# Mutating a nanobody against a Nif11 domain-containing protein

The target was a Nif11 domain-containing protein from Synechococcales.

Target sequence: MSWQELERLVSDVESDGVIRRAMKCCRSQHEFVLAARRLGYRITRVDLQLAFEEEQRELRMAADQLAADQLLCGDG

Starting nanobody, numbered sequentially along the chain: DVQLQESGGGSVQAGGSLTLSCTASGLLLILQIMGWYRQAPGKERELIATILYTGSTEYKDSVQGRFIITRDNTGDNTKSTVTLQMNRLKPEDTAVYYCNTREIFKKDSTWGQGTRVTVSS

Structure prediction before any mutation:
């Protein structure tokens, strides 16, 4: 649910200079969430943390799958 | 619109150490997942380590305990420097190392130019 709000925020940052400038000075997840909420995005610190951790896990899983595929296709 | 500048690299004897550095410049680097990949001759590029803006890290098993990735987020969310400390280097670590950044929810990455590391027996 809040995932869609975070995706919307990321998209808006790319397309709207006003939003991008408003978010520019954040130095932490906490500041990022506060700035986003001031702009009307219903996101939480937990949502942000989970989204980044999921992406990091997906990168690791994709790398593990590529290594497995190379083993199957190579002279192993 | 993220730009990457890599530094470090070179040749060392097995057992030695090297430090690679990558400075990312752009807007809202808090949204960027950063990391290092490497490509040995004749092999596919492989992910070695990733680091989130919070400092949370993941490592490929073969480098766990030998390589340390760190991220220094300076200024107003427009610059990050990621460092890869490579210890107890082995000949199989010989590769071109690439700094990488990817915005969350995006498929496309920005890649560094590549930094050669050679580990001699």
């Amino acid at each position: 649910m809040s995932w869609q709000e975070l995706e919307r925020l990321v998209s808006d940052v790319e397309s709207d200079g006003v939003i991008r400038r408003a978010m520019k000075c954040c130095r932490s997840q906490h500041e990022f969430v506060l700035a986003a909420r001031r702009l009307g995005y219903r996101i939480t610190r937990v949502d942000l943390q989970l989204a980044f951790e999921e992406e990091q896990r997906e990168l690791r899983m994709a790398a593990d799958q590529l290594a497995a595929d190379q083993l199957l296709c190579g002279d192993g | 619109d993220v730009q990457l500048q890599e530094s470090g690299g070179g040749s060392v004897q097995a057992g030695g150490s090297l430090t690679l550095s990558c400075t990312a410049s752009g807007l809202l680097l808090i949204l960027q997942i950063m990391g290092w990949y490497r490509q040995a001759p004749g092999k596919e590029r492989e992910l070695i380590a990733t680091i989130l803006y919070t400092g949370s890290t993941e490592y490929k098993d073969s480098v766990q305990g030998r390589f340390i990735i760190t991220r220094d987020n300076t200024g107003d969310n427009t610059k990050s420097t990621v460092t890869l400390q490579m210890n107890r280097l082995k000949p199989e670590d010989t590769a071109v190392y690439y700094c990488n950044t990817r915005e969350i929810f995006k498929k496309d990455s920005t890649w560094g130019q590549g930094t050669r590391v050679t580990v001699s027996s």

Nothing was measured experimentally; all structures and binding effects were computational predictions.

## L28Y, T50A and E58S

The prediction for L28Y, T50A and E58S was a large loss of affinity, so the starting design remained the incumbent. Binder Leu28, in CDR1, had nestled against target Val13 and Met23, while Thr50 and Glu58, in CDR2, met target Gln56. The mutant could not be placed reliably. Tyrosine may have crowded its site, and alanine lacked threonine's hydrogen-bonding hydroxyl.

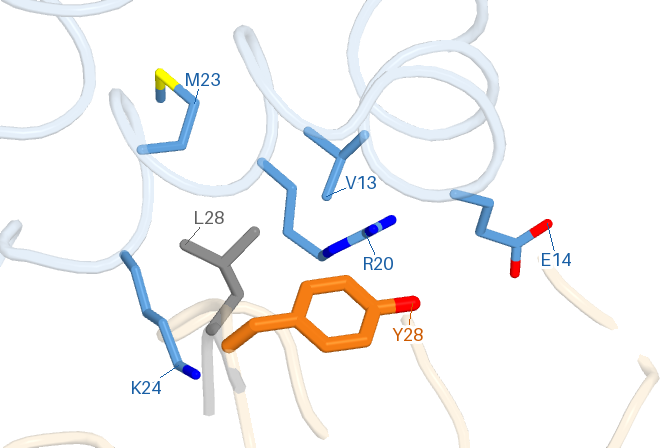
L28Y, with the old side chain gray, the new one orange, and target residues including Val13 and Met23 blue. Throughout, dashed lines are the polar contacts of just the one model drawn; some don't hold up in repeat predictions, and the text doesn't count them.

## I33V and E58N

Introduced into this binder, I33V and E58N were a predicted setback. The shorter Val33 kept target Phe52 but no longer reached Glu55. Binder Asn58 gained a hydrogen bond to target Arg60, which lost its salt bridge to binder Asp61, perhaps a poor exchange.

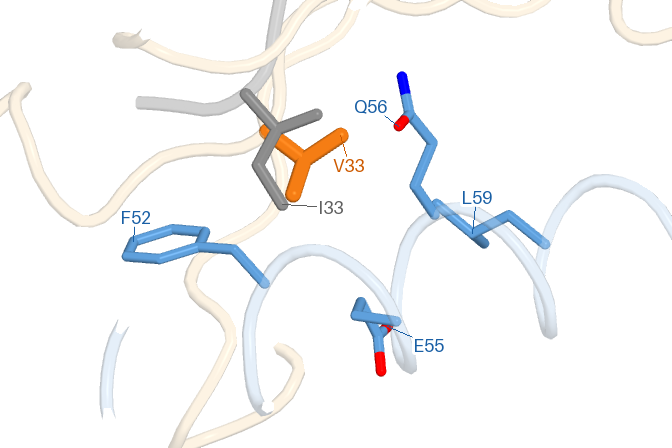
I33V beside target Phe52 and Glu55.

## T57N and I104Y

The mutant carrying T57N and I104Y was modelled as a looser binder than the incumbent. Binder position 57 stayed peripheral. In CDR3, Ile104 had rested on target Ala51 and Phe52; tyrosine kept Ala51 but traded Phe52 for Trp3 and Glu55, suggesting that the ring fitted the original site less well.

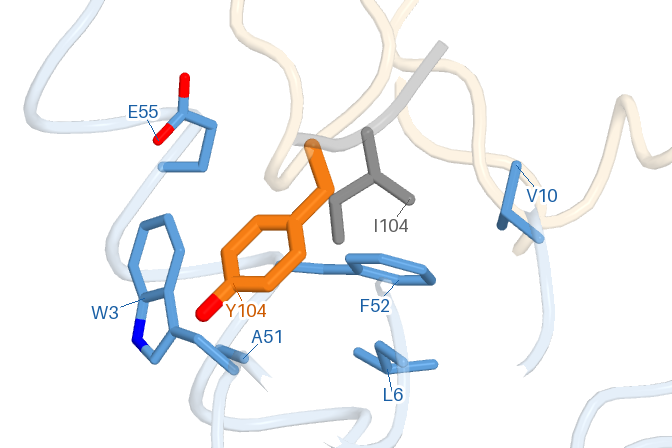
I104Y among target Trp3, Ala51, Phe52 and Glu55.

## L27Y, Y53V and Y59D

For L27Y, Y53V and Y59D, the computed binding verdict was unfavorable. Binder Tyr27 retained target Lys24 but lost Arg20, position 53 switched from target Arg27 to Gln29, and position 59 remained marginal. Lost packing at binder Ile30, Leu31 and Leu47 may have contributed.

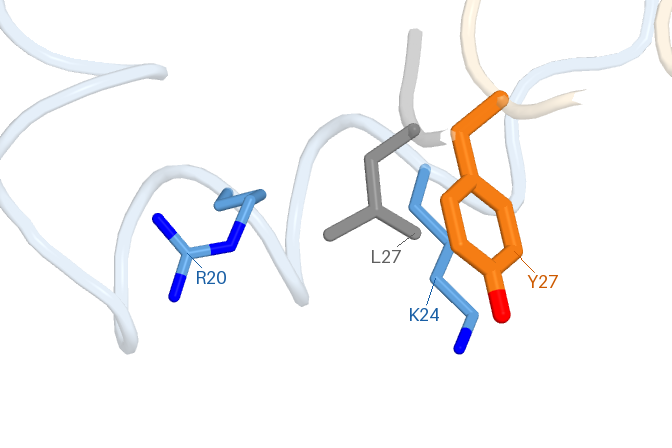
L27Y near target Arg20 and Lys24.

## I30P, L52Y and Y53L

Together, I30P, L52Y and Y53L were predicted to be strongly affinity-reducing. Binder Ile30 had contacted target Ser28, Gln29 and Phe32; Leu52 had lain against target Phe52, Glu53 and Gln56; and Tyr53 had met target Arg27. No dependable complex emerged. Proline could have distorted CDR1, or tyrosine overfilled the space at 52.

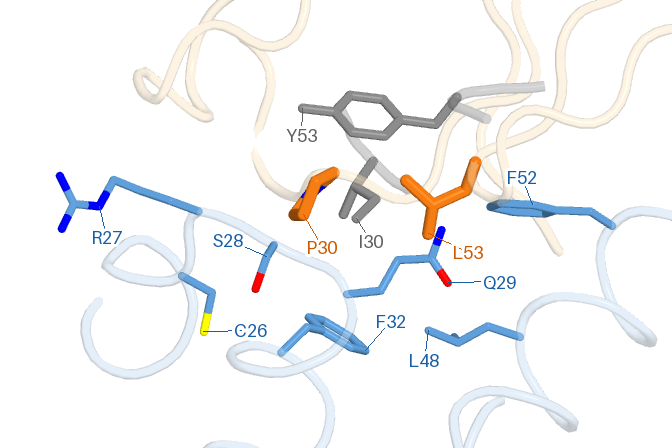
I30P and Y53L with target Arg27, Ser28, Gln29 and Phe32.

## I51T and I104R

Introducing I51T and I104R was a major setback for modelled binding, and left the binding geometry uncertain. Binder Ile51 had only grazed target Gln56, whereas Ile104 had covered nonpolar target Ala51 and Phe52. Burying a charge there would plausibly be costly, although its effect was not isolated.

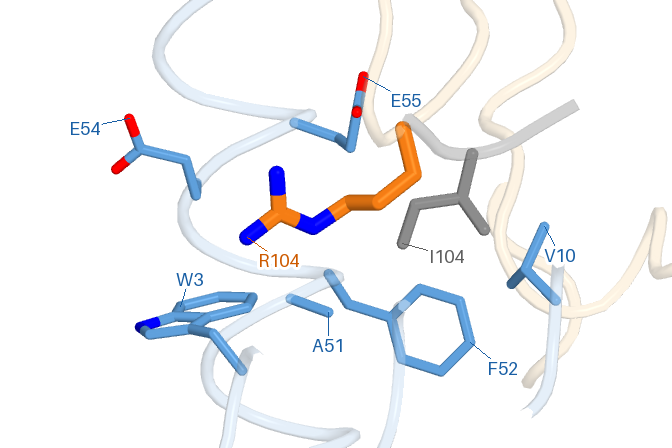
I104R near target Ala51, Phe52 and Glu55.

## Y59D and E103N

With Y59D and E103N, the nanobody was expected to bind more loosely than the incumbent. Replacing binder Glu103 removed a like charge near target Glu14, but also most of its contact with target Val10. Binder Asp59 found no steady partner. Any relief of repulsion was apparently outweighed.

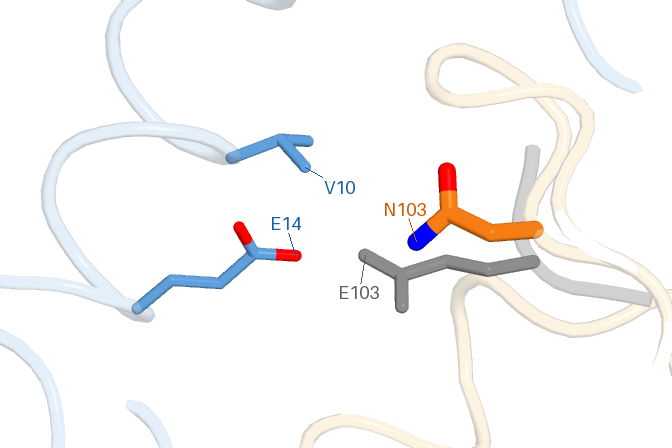
E103N beside target Val10 and Glu14.

## I33Y, I51L and R102L

The predicted verdict on I33Y, I51L and R102L was strongly unfavorable. Binder Ile33 had sat against target Phe52 and Glu55, Arg102 against target Leu59, and Ile51 at the margin. Crowding by tyrosine was one possible cause, but there was no trustworthy bound structure to inspect.

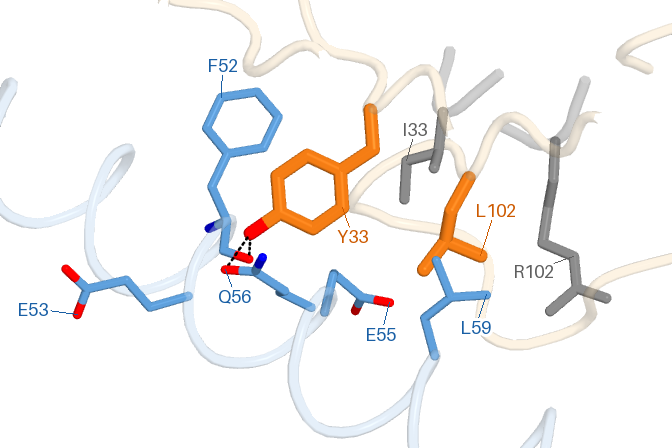
I33Y and R102L with target Phe52, Glu55 and Leu59.

## L28K and Y59N

L28K and Y59N were computed to reduce affinity sharply. Binder Tyr59 had scarcely reached target Arg60, while Leu28 had occupied the hydrophobic patch at target Val13 and Met23. The mutant found no convincing placement, possibly because charged lysine suited that patch poorly.

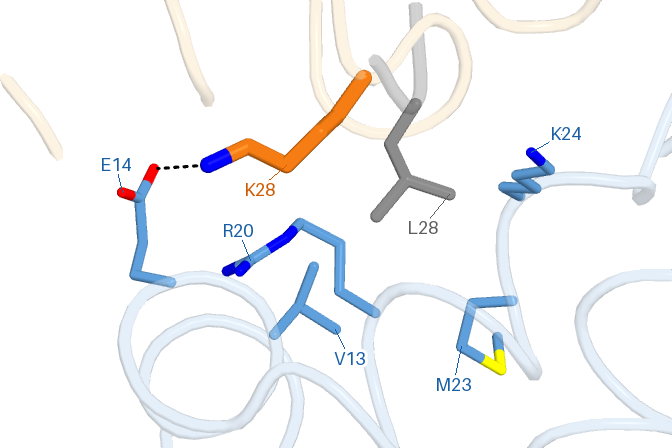
L28K near target Val13, Arg20 and Met23.

## L27Q and I51V

Introduced into the starting design, L27Q and I51V improved predicted binding, and this mutant became the incumbent. Binder Gln27 touched target Arg20 and Lys24 more lightly than leucine had, Val51 stayed peripheral, and Leu28 gained contact with target Lys24. A polar amide may have suited those charged neighbors, but the contacts did not clearly explain the gain.

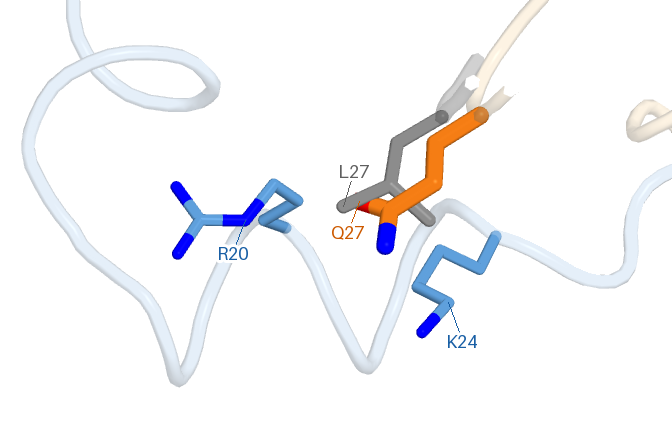
L27Q beside target Arg20 and Lys24.

## Y59I and I104V

Adding Y59I and I104V gave a far looser predicted binder than the incumbent. Binder position 59 lost the backbone hydrogen bond to target Arg60 seen in the incumbent. Val104 kept target Phe52 and Glu55 but missed Ala51, perhaps underfilling the site. The salt bridge from binder Lys106 to target Glu14 also disappeared.

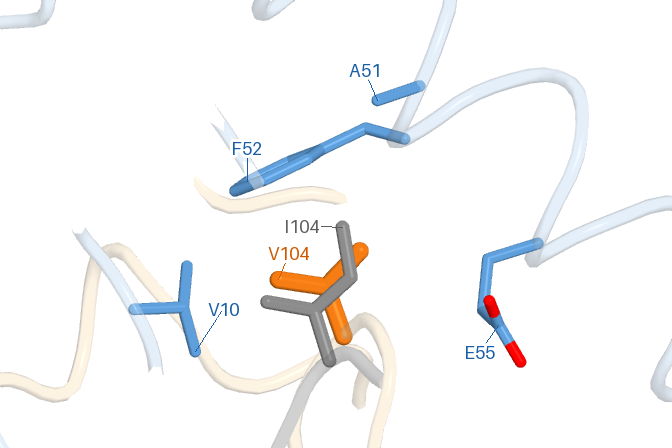
I104V with target Ala51, Phe52 and Glu55.

## I30Q, E103V and K106S

For I30Q, E103V and K106S, the modelled verdict was unfavorable. Binder Gln30 gave up isoleucine's close fit against target Ser28, Gln29 and Phe32, and Val103 only brushed target Val10. Uncharged Ser106 could not preserve the salt bridge to target Glu14. Each loss could have contributed.

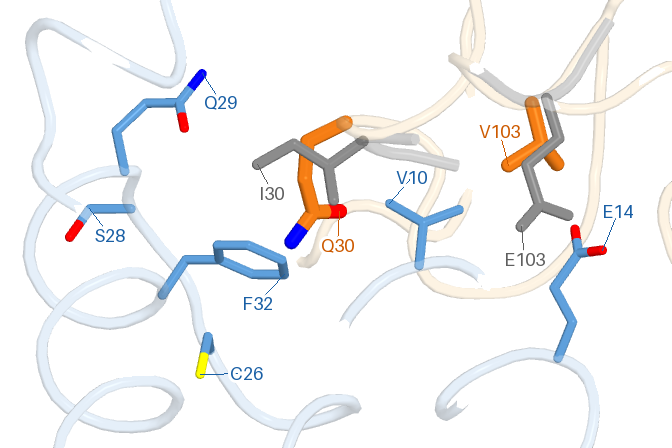
I30Q and E103V with target Val10, Glu14, Gln29 and Phe32.

## I33M, T50Q and F105L

The prediction for I33M, T50Q and F105L was a steep fall in affinity. Binder Met33 extended its reach to target Gln56 and Leu59, but Gln50 lost threonine's hydrogen bond to that glutamine. At binder position 105, leucine picked up target Trp3 and relinquished Val10. The added contacts apparently did not compensate.

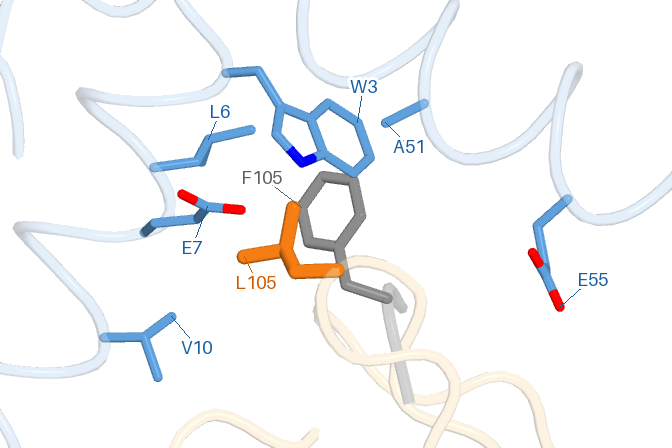
F105L among target Trp3, Leu6, Glu7 and Val10.

## L28I, Y53F and T54V

Introduced together, L28I, Y53F and T54V were an improvement for computed binding and joined L27Q and I51V in the incumbent. Binder Ile28 retained target Val13, Met23 and Lys24, and Val54 retained target Gln29. Phe53 exchanged tyrosine's hydrogen bond to the target Arg27 backbone for packing against Ser28, while binder Asn77 gained a hydrogen bond to the target Met23 backbone. These similarly sized replacements may have refined the fit, though none could be credited alone.

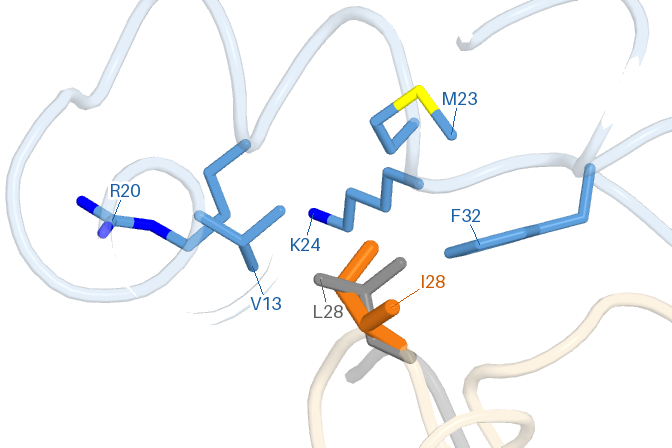
L28I beside target Val13, Met23 and Lys24.

## Q27M, L52V and E103G

The mutant with Q27M, L52V and E103G was predicted to bind much more loosely than the incumbent. There, binder Gln27 hydrogen-bonded to target Arg20, an interaction methionine lost. Binder Val52 fell short of target Glu53, and Gly103 surrendered packing against target Val10 and Glu14, possibly loosening CDR3 as well.

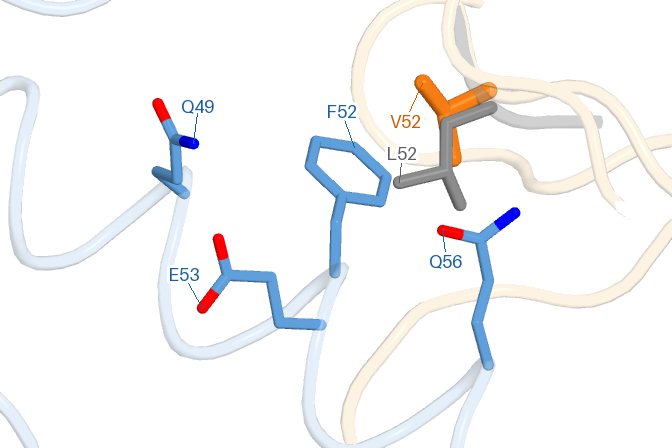
L52V near target Phe52, Glu53 and Gln56.

## I33Q, L52F and I104L

The computed verdict on I33Q, L52F and I104L was strongly unfavorable. Binder Ile33, Leu52 and Ile104 had converged on target Phe52. The mutant yielded no reliable complex, perhaps because changing polarity, bulk and branching together disrupted that hydrophobic cluster.

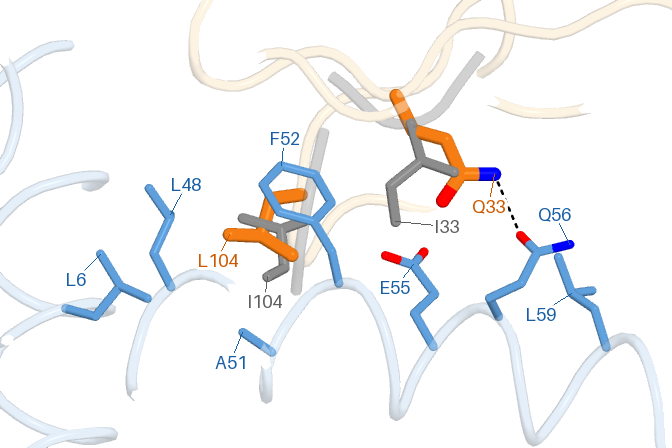
I104L and I33Q with target Ala51, Phe52, Glu55 and Leu59.

## S56I and F105Y

S56I and F105Y were modelled as strongly affinity-reducing, leaving the incumbent unchanged. Binder positions 56 and 50 both lost backbone hydrogen bonds with target Gln56. Binder Tyr105 lost target Trp3 but gained a backbone hydrogen bond with target Glu55, seemingly too little to offset the losses.

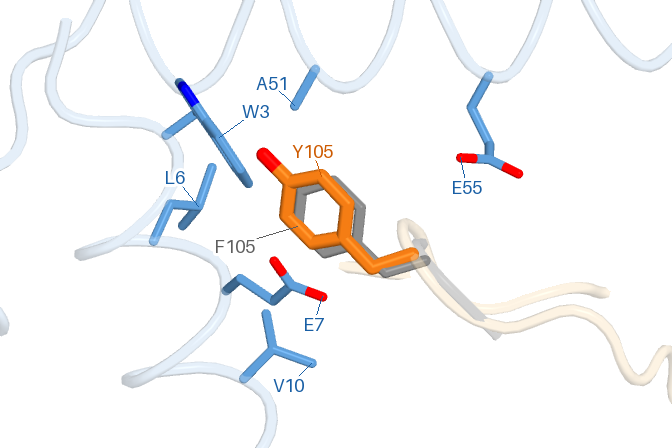
F105Y among target Trp3, Leu6, Val10 and Glu55.

## The design with L27Q, L28I, I51V, Y53F and T54V

The best design overall carried these five mutations. It was predicted to bind better than the start, with moderate confidence in its modelled interface.

Final sequence: DVQLQESGGGSVQAGGSLTLSCTASGQILILQIMGWYRQAPGKERELIATVLFVGSTEYKDSVQGRFIITRDNTGDNTKSTVTLQMNRLKPEDTAVYYCNTREIFKKDSTWGQGTRVTVSS

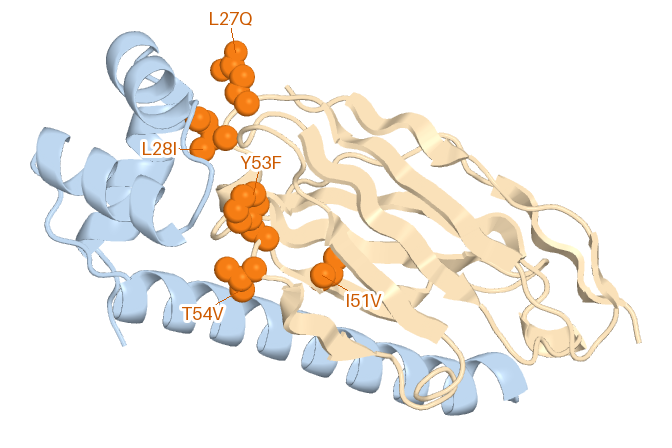
The final complex, with the target pale blue, the binder pale orange and the mutated side chains as orange spheres.

## What the predictions favored

The predictions favored closely fitted aliphatic side chains on the target's helices: binder Ile28 against target Val13 and Met23, Ile30 and Leu31 against target Phe32, and Ile33, Leu52 and Ile104 around target Phe52. Binder Phe105 supplied an aromatic face for target Trp3, Leu6, Glu7 and Val10, while nonpolar Phe53 and Val54 met target Ser28 and Gln29.

Around this packing, the favored design paired binder Gln27 with target Arg20, Thr50 and Ser56 with target Gln56, acidic Glu58 and Asp61 with target Arg60, and basic Lys106 with target Glu14. It also kept binder Glu103 despite the nearby like charge.

The predictions disfavored mutants with tyrosine or lysine at binder position 28, and every tested replacement at 30, 33, 50, 52 and 103 to 105. Because mutations always came in groups, these preferences remained inferences. Overall, they pointed toward modest changes in shape and polarity, and away from adding bulk or charge to the hydrophobic contacts or trimming them back.